# Antibody variants against a DUF3301 protein

Our target is a DUF3301 domain-containing protein from Alteromonadaceae. The site spans a helical face, neighbouring strands and their loops, mixing charged and hydrophobic side chains.

Target sequence: MLWGTLWLLLAFAVIAHFWTLRGISERAFTLANQYCDKHNLQFISLARIKTRPAWSRGKLTWYNEYAFEFSGNGEDASIGHLILIGHQLKDIAMPAYRI

Starting antibody Fv: VH: EVQLVQSGAEVKKPGASVKVSCKASGYTFTDYDMYWVRQAPGQGLEWIGEITPENGETNFNEKFKSRATLTVDTSTSTAYLELSSLRSEDTAVYYCARLTGDSYWGQGTLVTVSS VL: DIQMTQSPSSLSASVGDRVTITCKASQNVYKLLAWFQQKPGKAPKGLIRSNNTLESGVPSRFSGSGSGTDFTLTISSLQPEDFATYYCQQYYDDLYTFGQGTKVEIK

The predicted pose of the binder on its target:
Amino acid sequence: MLWGTLWLLLAFAVIAHFWTLRGISERAFTLANQYCDKHNLQFISLARIKTRPAWSRGKLTWYNEYAFEFSGNGEDASIGHLILIGHQLKDIAMPAYRI
Amino acid sequence: EVQLVQSGAEVKKPGASVKVSCKASGYTFTDYDMYWVRQAPGQGLEWIGEITPENGETNFNEKFKSRATLTVDTSTSTAYLELSSLRSEDTAVYYCARLTGDSYWGQGTLVTVSS
Amino acid sequence: DIQMTQSPSSLSASVGDRVTITCKASQNVYKLLAWFQQKPGKAPKGLIRSNNTLESGVPSRFSGSGSGTDFTLTISSLQPEDFATYYCQQYYDDLYTFGQGTKVEIK
Repeated sequence: MLWGTLWLLLAFAVIAHFWTLRGISERAFTLANQYCDKHNLQFISLARIKTRPAWSRGKLTWYNEYAFEFSGNGEDASIGHLILIGHQLKDIAMPAYRI
Repeated sequence: EVQLVQSGAEVKKPGASVKVSCKASGYTFTDYDMYWVRQAPGQGLEWIGEITPENGETNFNEKFKSRATLTVDTSTSTAYLELSSLRSEDTAVYYCARLTGDSYWGQGTLVTVSS
Repeated sequence: DIQMTQSPSSLSASVGDRVTITCKASQNVYKLLAWFQQKPGKAPKGLIRSNNTLESGVPSRFSGSGSGTDFTLTISSLQPEDFATYYCQQYYDDLYTFGQGTKVEIK
């Protein structure tokens, strides 16, 4: 009885965790894609490279850093980064790249 | 090209309110927070608050929380700072700024509070 | 609140000198620190963000280093147009704070 309840609570916590990260990753994808479009670049992929708890605006949330892959010429790929705290865009940058 | 163009200088009496506008162009207005910063004559930079245009959420320096209001009009890509109950120490240049990614600052709006 | 302390508060230097300005945060801000330049009567201008990423159009003589709580802005060879006041700013937490500024003056 008690052990089953504990396992259900753990399963729910895991599901809630992934649900939250999925929403943040969807925003990161949108922002990276729009940023590439503005610079006439081809967005290729997005990967989450760091996740940490953070305290922001009076609530517990997540610091997430993403790497996004893009191409200026369709042949070479370059790596940019973006940082979200919750859904707030804190940073987005690209290195130099070849066209 | 990103531009932030602010409204003109204002002269106010103590106890009045002022509303400074900041029109953004050259980027997707709802993707980036708008920051408000002021600088009293001969002083450093002081953060007032920020607004997230996507959802209208605001965050303030506690010093200004009771007197400051931040709003946006997404249809015109314009942000507004309203500061009420003005005092002589509120005399400063007020800036709007986008500080995420490459940074962009408005030209500043001088607000002078004198009796 | 995260307090940002710059040192020195002012300095005098000659054209060609290597100039170093430091900024210390009262708590970890990871890499979310920016440097701004301001000349009298002008709006601030962004130099560096994410502790060491130069903003577009900023000369390569400017560089940033550090992480966590201790950060440094370096001007490798000071030019006449670099005489200004420099500010650091943390943007990690929701109470964004600026350093008090460092005035760089001609010797």

Every structure and outcome here is a model's prediction, and none comes from an experiment. Numbering is sequential along each chain.

At the start, heavy-chain Asp33, Glu50 and Glu57 form salt bridges with target Arg57, while light-chain Leu32, Tyr91 and Tyr96 gather around target Lys90. We compare each variant with its parent, the best design so far.

## Heavy-chain Y32F and light-chain K31L/Y92P

Heavy-chain Tyr32 rests on target Leu89. Light-chain Lys31 pairs with target Glu65, and Tyr92 lies against target Ile85.

The combination is predicted to be deleterious. No reliable pose emerges, so we can only suspect the missing charge or proline's constraint on the loop.

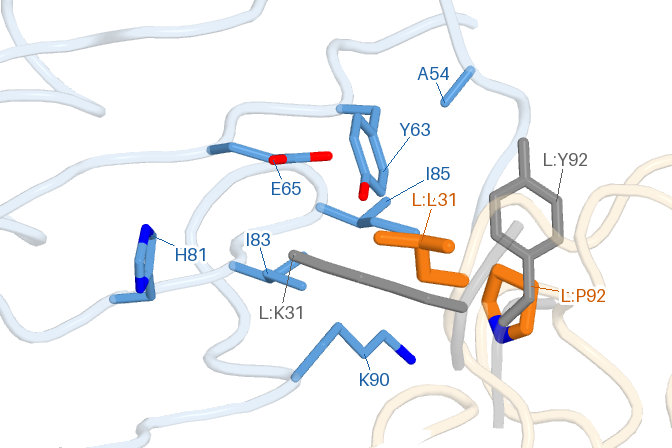
Light-chain K31L/Y92P near target Glu65 and Ile85, with old side chains gray, new ones orange and target residues blue. The close-ups each come from a single predicted structure, whose polar contacts are dashed; the text follows the consensus of the predictions, so the two can differ.

## Light-chain Y30V/E55Q/D93E

Here Tyr30 leans on target Arg52, Glu55 has no lasting contact, and Asp93 grazes target Lys90.

These changes are predicted to be beneficial, and this variant becomes the parent. Val30 meets target Tyr63 as well as Arg52, Gln55 stays clear, and Glu93 brushes target Trp55. Light-chain Arg49 also settles against target Asp91. Better packing may explain the gain, though we cannot credit any one change.

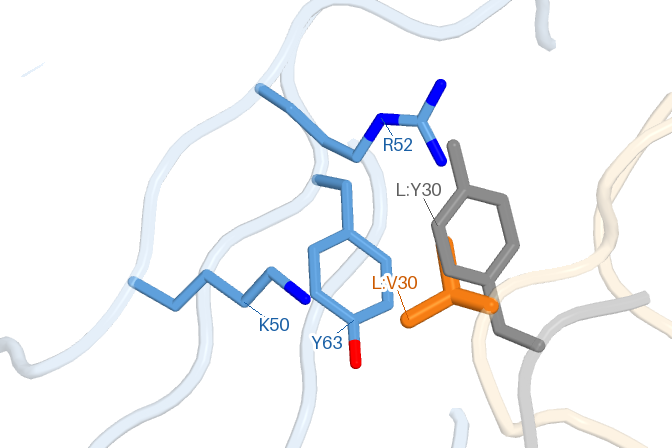
Light-chain Y30V beside target Lys50, Arg52 and Tyr63.

## Light-chain E93G/D94N

Glu93 only skims target Trp55, whereas Asp94 lies against target Ser56 and Arg57 and hydrogen-bonds to the latter's backbone.

The predicted effect is neutral, so the parent stays. Gly93 grazes target Lys90, and Asn94 keeps the backbone bond, which suggests that an uncharged polar group can do that job.

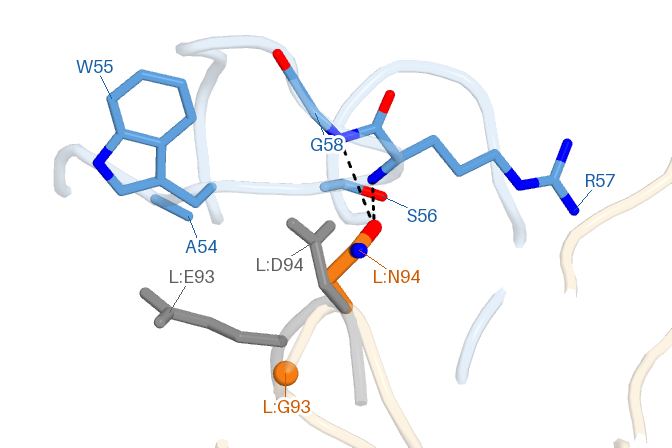
Light-chain E93G/D94N alongside target Trp55, Ser56 and Arg57.

## Heavy-chain T52L/T100Y/G101S

Thr100 rests on target Leu89 and hydrogen-bonds to its backbone. Thr52 just reaches target Arg57, and Gly101 skims target Asp91 and Ile92.

Together they are predicted to be deleterious. Ser101 packs against target Ile92, but Leu52 and Tyr100 make only glancing contacts, and the threonine's bond disappears. Despite heavy-chain gains elsewhere, light-chain packing on target Tyr63 and Ile85 is reduced. The losses may outweigh the gains.

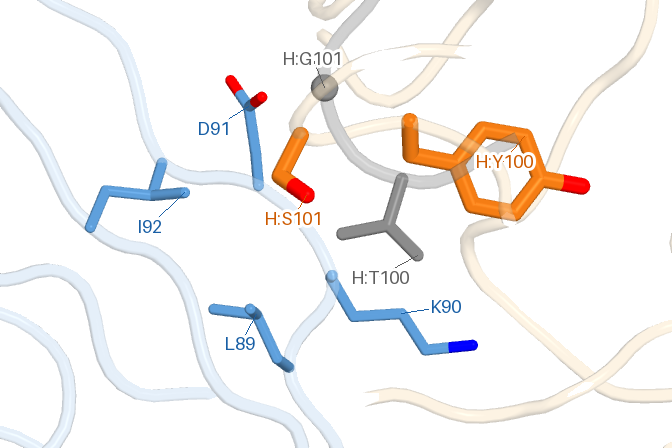
Heavy-chain T100Y/G101S along target Leu89 through Ile92.

## Heavy-chain G101K and light-chain R49T

Heavy-chain Gly101 lightly touches target Asp91 and Ile92. Light-chain Arg49, a framework residue, forms a salt bridge with that same aspartate.

This pair is predicted to be deleterious. Lys101 reaches target Tyr35 and Ile92, and light-chain Tyr91 gains a bond to target Asp91, but Thr49 hardly meets it. Losing the salt bridge is a plausible cost.

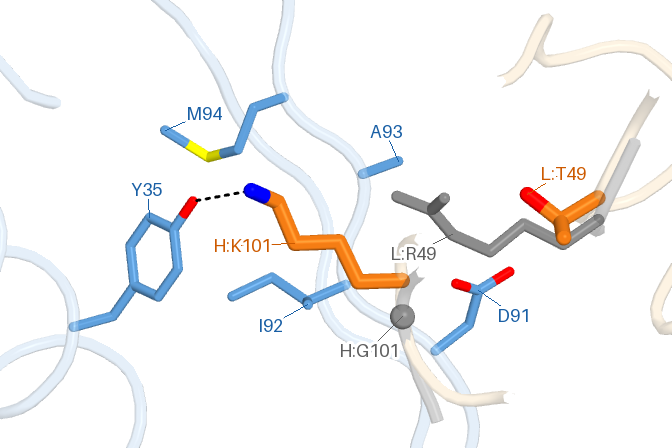
Heavy-chain G101K and light-chain R49T near target Tyr35, Asp91 and Ile92.

## Light-chain K31Y/Y96R

Lys31 pairs with target Glu65 and lies against target Ile83, while Tyr96 hydrogen-bonds to target Gln88 and Lys90.

The prediction is strongly deleterious, with no dependable pose. Tyrosine cannot replace a salt bridge, and arginine would probably bring positive charge close to target Lys90.

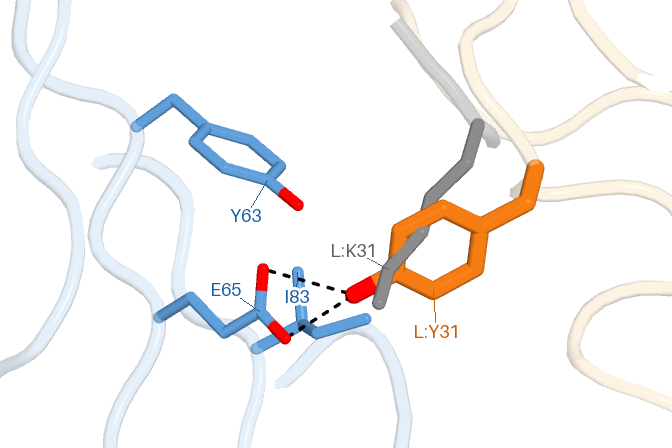
Light-chain K31Y with target Tyr63, Glu65 and Ile83.

## Light-chain V30F/Y92L/E93L

Val30 contacts target Arg52 and Tyr63, and Glu93 brushes target Trp55. Tyr92 nestles among target Ala54, Tyr63 and Ile85, bonding to the backbone of target Pro53.

This variant is predicted to be strongly deleterious and cannot be placed with confidence. Leucine lacks the tyrosine's ring and hydroxyl, and Phe30 might crowd its neighbours, but we have no contacts to confirm either explanation.

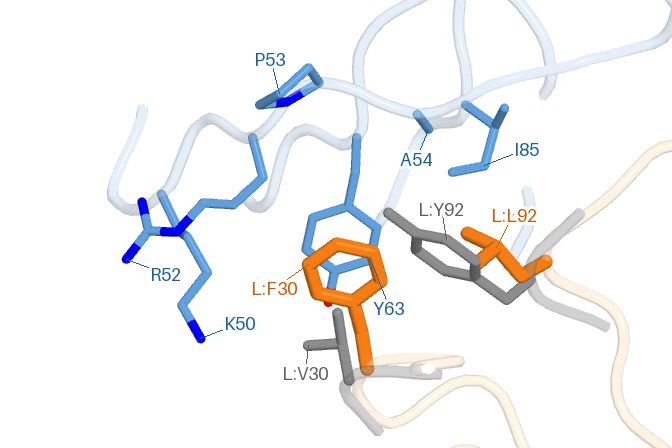
Light-chain V30F/Y92L among target Arg52, Pro53, Tyr63 and Ile85.

## Heavy-chain G101T and light-chain L32P/E93L

Light-chain Leu32 sits against target Tyr63, Ile83, Ile85 and Lys90. Light-chain Glu93 grazes target Trp55, as heavy-chain Gly101 does target Asp91 and Ile92.

The changes are predicted to be deleterious. In a shifted pose, Thr101 meets target Tyr35 and Ile92, Pro32 target Asp91, and Leu93 target Ile85. New heavy-chain salt bridges appear, but light-chain Val30 loses its packing and Lys31 its salt bridge. Removing the leucine may unseat this side of the interface.

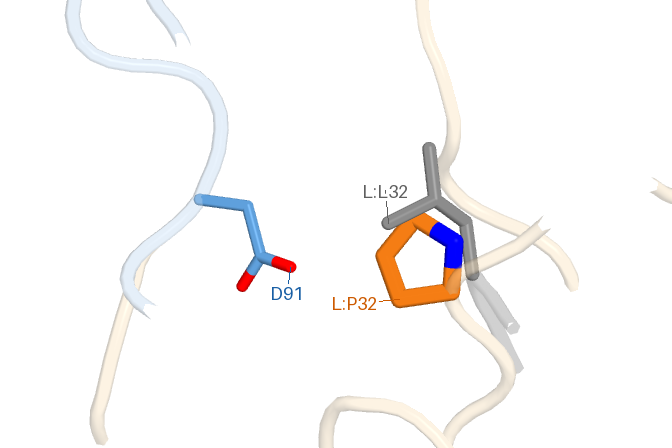
Light-chain L32P near target Asp91, with the old binder laid onto the new pose.

## Heavy-chain T100Y and light-chain Y92F/Y96F

Each original residue carries a hydroxyl. Heavy-chain Thr100 bonds to the backbone of target Leu89, light-chain Tyr92 to that of target Pro53, and light-chain Tyr96 to target Gln88 and Lys90.

The predicted result is deleterious. Tyr100 and Phe92 preserve their packing and Phe96 just reaches target Lys90, but all those hydrogen bonds vanish. In this pose, packing alone seems a poor substitute.

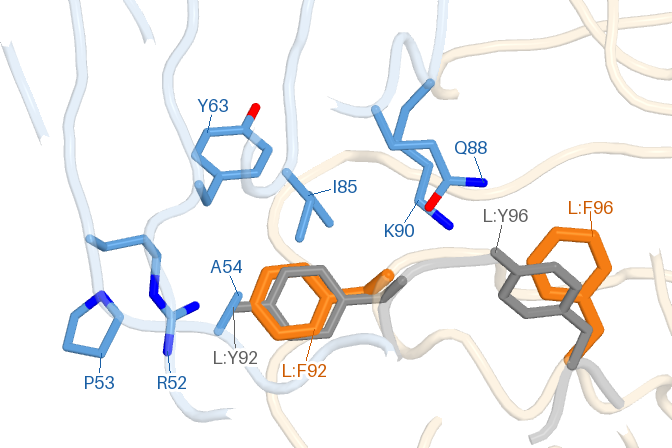
Light-chain Y92F/Y96F with target Pro53, Tyr63, Gln88 and Lys90.

## Heavy-chain T52F and light-chain Y91W

Heavy-chain Thr52 scarcely touches target Arg57. Light-chain Tyr91 lies against target Lys90 and bonds to it through its own backbone.

Enlarging both is predicted to be deleterious. Trp91 keeps those contacts, Phe52 finds no steady partner, and heavy-chain Asp33 loses its bond to target Gln88. Perhaps the added bulk disturbs the nearby polar network.

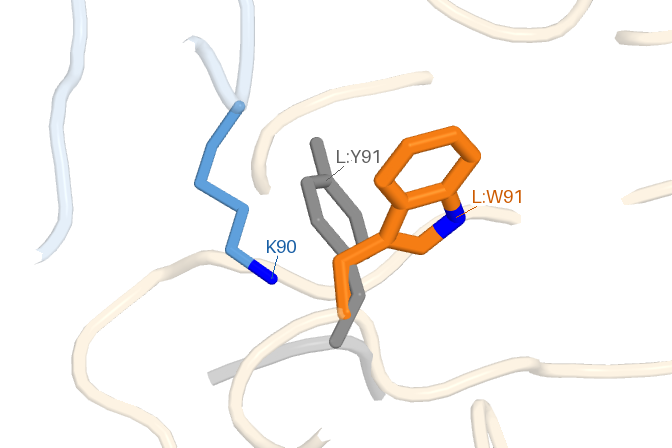
Light-chain Y91W beside target Lys90.

## Heavy-chain T52L/G101S and light-chain V30G

Heavy-chain Thr52 grazes target Arg57, and Gly101 skims target Asp91 and Ile92. Light-chain Val30 rests on target Arg52 and Tyr63.

This combination is predicted to be beneficial, and we carry it forward. Leu52 packs against target His87, Ser101 makes only light contacts, and Gly30 has no steady partner. The pose moves: heavy-chain Asp31 now engages target Arg27 and Gln34, while light-chain Lys31 and Leu32 release target Glu65, Tyr63 and Ile83. The benefit may come from this exchange in favour of the helix.

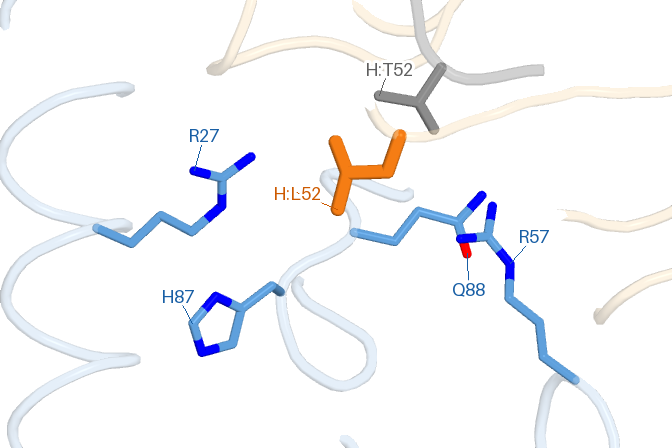
Heavy-chain T52L near target Arg27, Arg57, His87 and Gln88.

## Heavy-chain Y32I/Y35D and light-chain Y91L

Heavy-chain Tyr32 now lies on target Leu31 and Leu89 and bonds to target Gln34, while heavy-chain Tyr35 brushes target Gln88. Light-chain Tyr91 bonds to target Lys90 and Asp91.

Replacing these tyrosines is predicted to be strongly deleterious, and no trustworthy pose remains. The likely cost is that isoleucine and leucine cannot combine ring packing with side-chain hydrogen bonding, although the new charge could matter too.

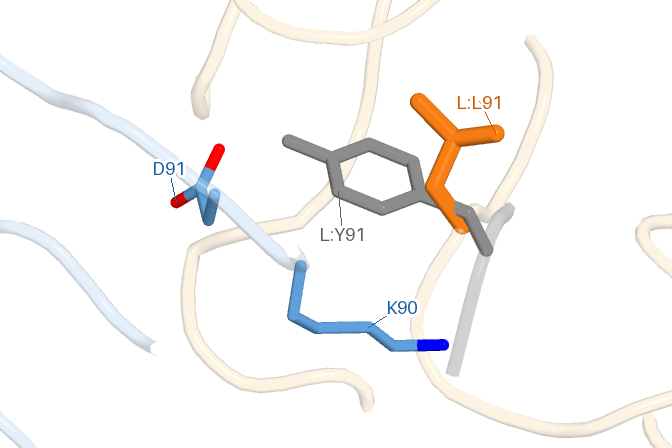
Light-chain Y91L near target Lys90 and Asp91, with the variant laid onto the parent's pose.

## Heavy-chain L52Q/E54L and light-chain S56R

Heavy-chain Leu52 and Glu54 both contact target His87, the glutamate adding a hydrogen bond. Light-chain Ser56 just reaches target His39.

Here the prediction is strongly deleterious. Gln52 turns to target Arg57 and Gln88, Leu54 turns to target Arg27, and Arg56 stays peripheral. Heavy-chain Tyr32 loses its helix contacts, and Asp33 its salt bridge to target Arg57. Letting go of the histidine may unsettle the neighbouring loop.

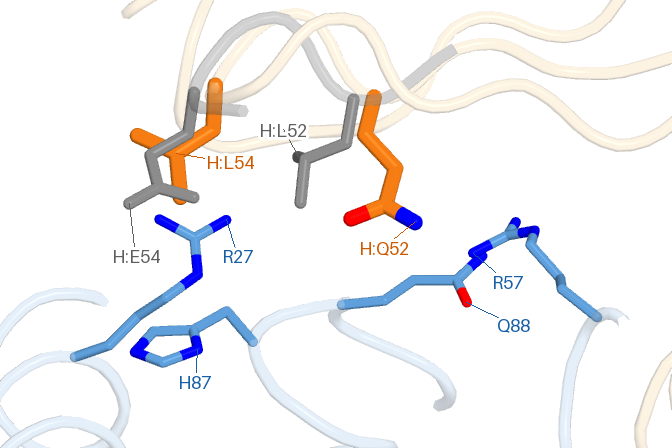
Heavy-chain L52Q/E54L among target Arg27, Arg57, His87 and Gln88.

## Heavy-chain T100I/S101G and light-chain T53S

Heavy-chain Thr100 contacts target Leu89 and Lys90, bonding to the former's backbone, and Ser101 grazes target Tyr35, Leu89 and Ile92. Light-chain Thr53 meets target Ala93 and bonds to the backbone of target Met94.

The set is predicted to be neutral, and we keep the parent. Ser53 preserves its contacts, Gly101 remains marginal, and Ile100 trades the hydrogen bond for packing that extends to target Asp91. Light-chain Ser50 gains a bond to target His81, while bonds to target Gln34 and Lys90 are lost. These effects appear to cancel.

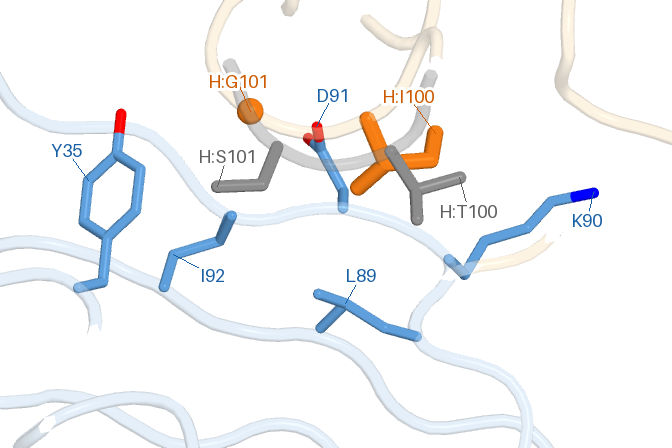
Heavy-chain T100I/S101G near target Tyr35 and Leu89 through Ile92.

## Heavy-chain T100G and light-chain D94S

Heavy-chain Thr100 holds target Leu89 and Lys90, while light-chain Asp94 bonds to target Ser56 and the backbone of target Arg57.

Shortening both is predicted to be strongly deleterious. The pose shifts, and Gly100 makes backbone bonds with target Asp91 and Ile92. But Ser94 hardly reaches target Arg57, and heavy-chain Asp31 and Tyr32 lose helix contacts. The new bonds apparently cannot compensate.

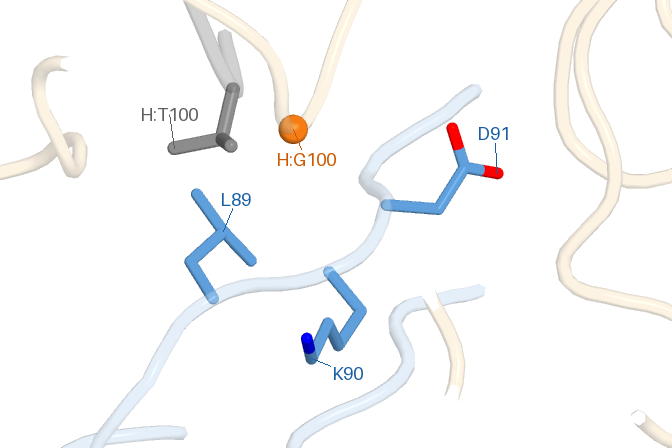
Heavy-chain T100G beside target Leu89, Lys90 and Asp91.

## Heavy-chain T100Y and light-chain L33F

Heavy-chain Thr100 again starts against target Leu89 and Lys90, with its bond to the leucine's backbone. Light-chain Leu33 has no lasting target contact.

The pair is predicted to be beneficial and gives us a new parent. Tyr100 bonds backbone to backbone with target Ile92, and heavy-chain Ser101 packs against that residue. Light-chain Leu32 and Arg49 gain packing on target Lys90 and Tyr35, respectively. Phe33 stays off the target, so any contribution is presumably indirect. Recall that T100Y appeared in deleterious variants earlier: its effect may depend on the pose and accompanying changes.

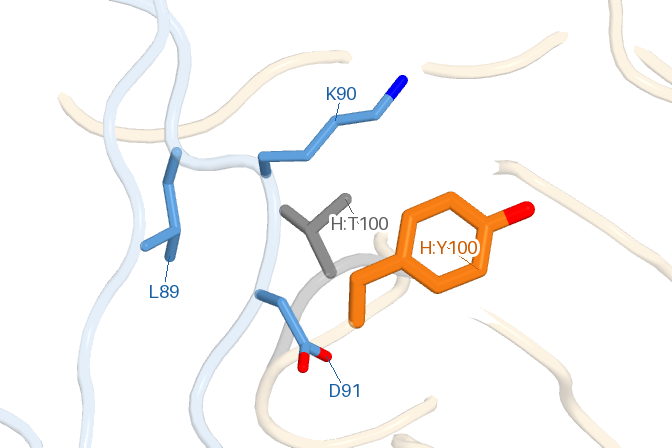
Heavy-chain T100Y beside target Leu89, Lys90 and Asp91.

## Heavy-chain D102Y/Y104H

Asp102 lies against target His39 and hydrogen-bonds to it, while Tyr104 brushes target Lys38.

These changes are predicted to be strongly deleterious, leaving no reliable pose. A bulky ring may fit poorly where the short acid met the histidine, but we cannot separate the two changes.

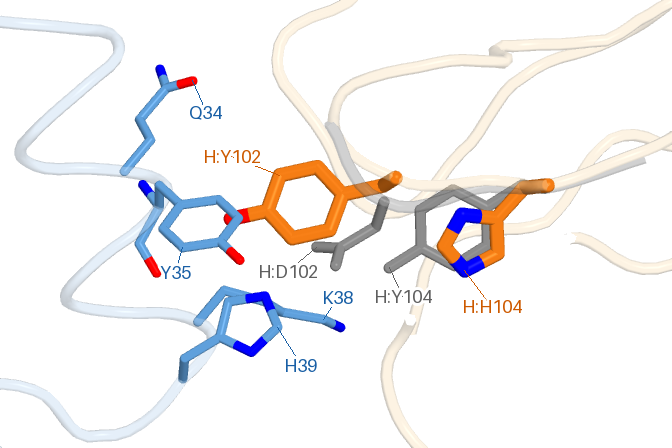
Heavy-chain D102Y/Y104H near target Lys38 and His39, with the variant laid onto the parent's pose.

## The final design and what the predictions favor

The best design is the variant that added heavy-chain T100Y and light-chain L33F. Altogether it carries heavy-chain T52L/T100Y/G101S and light-chain Y30G/L33F/E55Q/D93E. Relative to the start, this set is predicted to be strongly beneficial, with a confidently modelled interface.

Final sequence: VH: EVQLVQSGAEVKKPGASVKVSCKASGYTFTDYDMYWVRQAPGQGLEWIGEILPENGETNFNEKFKSRATLTVDTSTSTAYLELSSLRSEDTAVYYCARLYSDSYWGQGTLVTVSS VL: DIQMTQSPSSLSASVGDRVTITCKASQNVGKLFAWFQQKPGKAPKGLIRSNNTLQSGVPSRFSGSGSGTDFTLTISSLQPEDFATYYCQQYYEDLYTFGQGTKVEIK

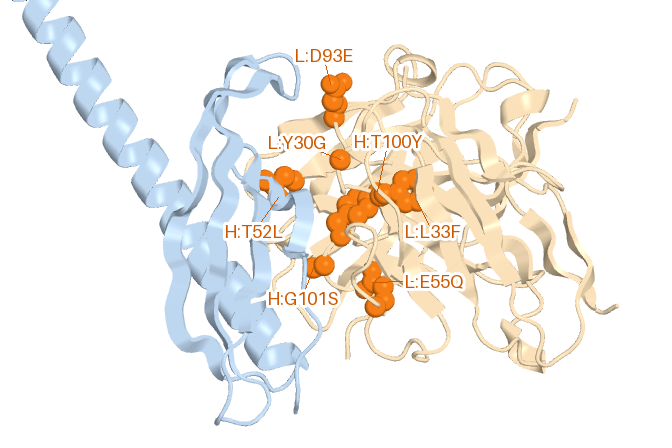
The final complex, with the target pale blue, the binder pale orange and side chains that differ from the start as orange spheres.

So what does this target want? The predictions favor acids facing its arginines: heavy-chain Asp33, Glu50 and Glu57 around target Arg57, and heavy-chain Asp31 at target Arg27. Heavy-chain Glu54 and Asp102 supply hydrogen bonds to target His87 and His39, with heavy-chain Leu52 adding hydrophobic contact at the former. Light-chain position 94 appears to suit a short polar group, aspartate or asparagine.

They also favor tyrosines at heavy-chain 32 and light-chain 91 and 96, bonding to target Gln34, Gln88, Lys90 and Asp91. The target backbone at Ile92 and Met94 finds partners in the backbone of heavy-chain 100 and in polar light-chain Arg49, Ser50 and Thr53.

There is room to vary light-chain 30 and heavy-chain 100 and 101, depending on context. The predictions disfavor combinations that put proline in the contacting light-chain loops, place positive charge beside target Lys90, or strip away those tyrosines and the partners of the target's histidines.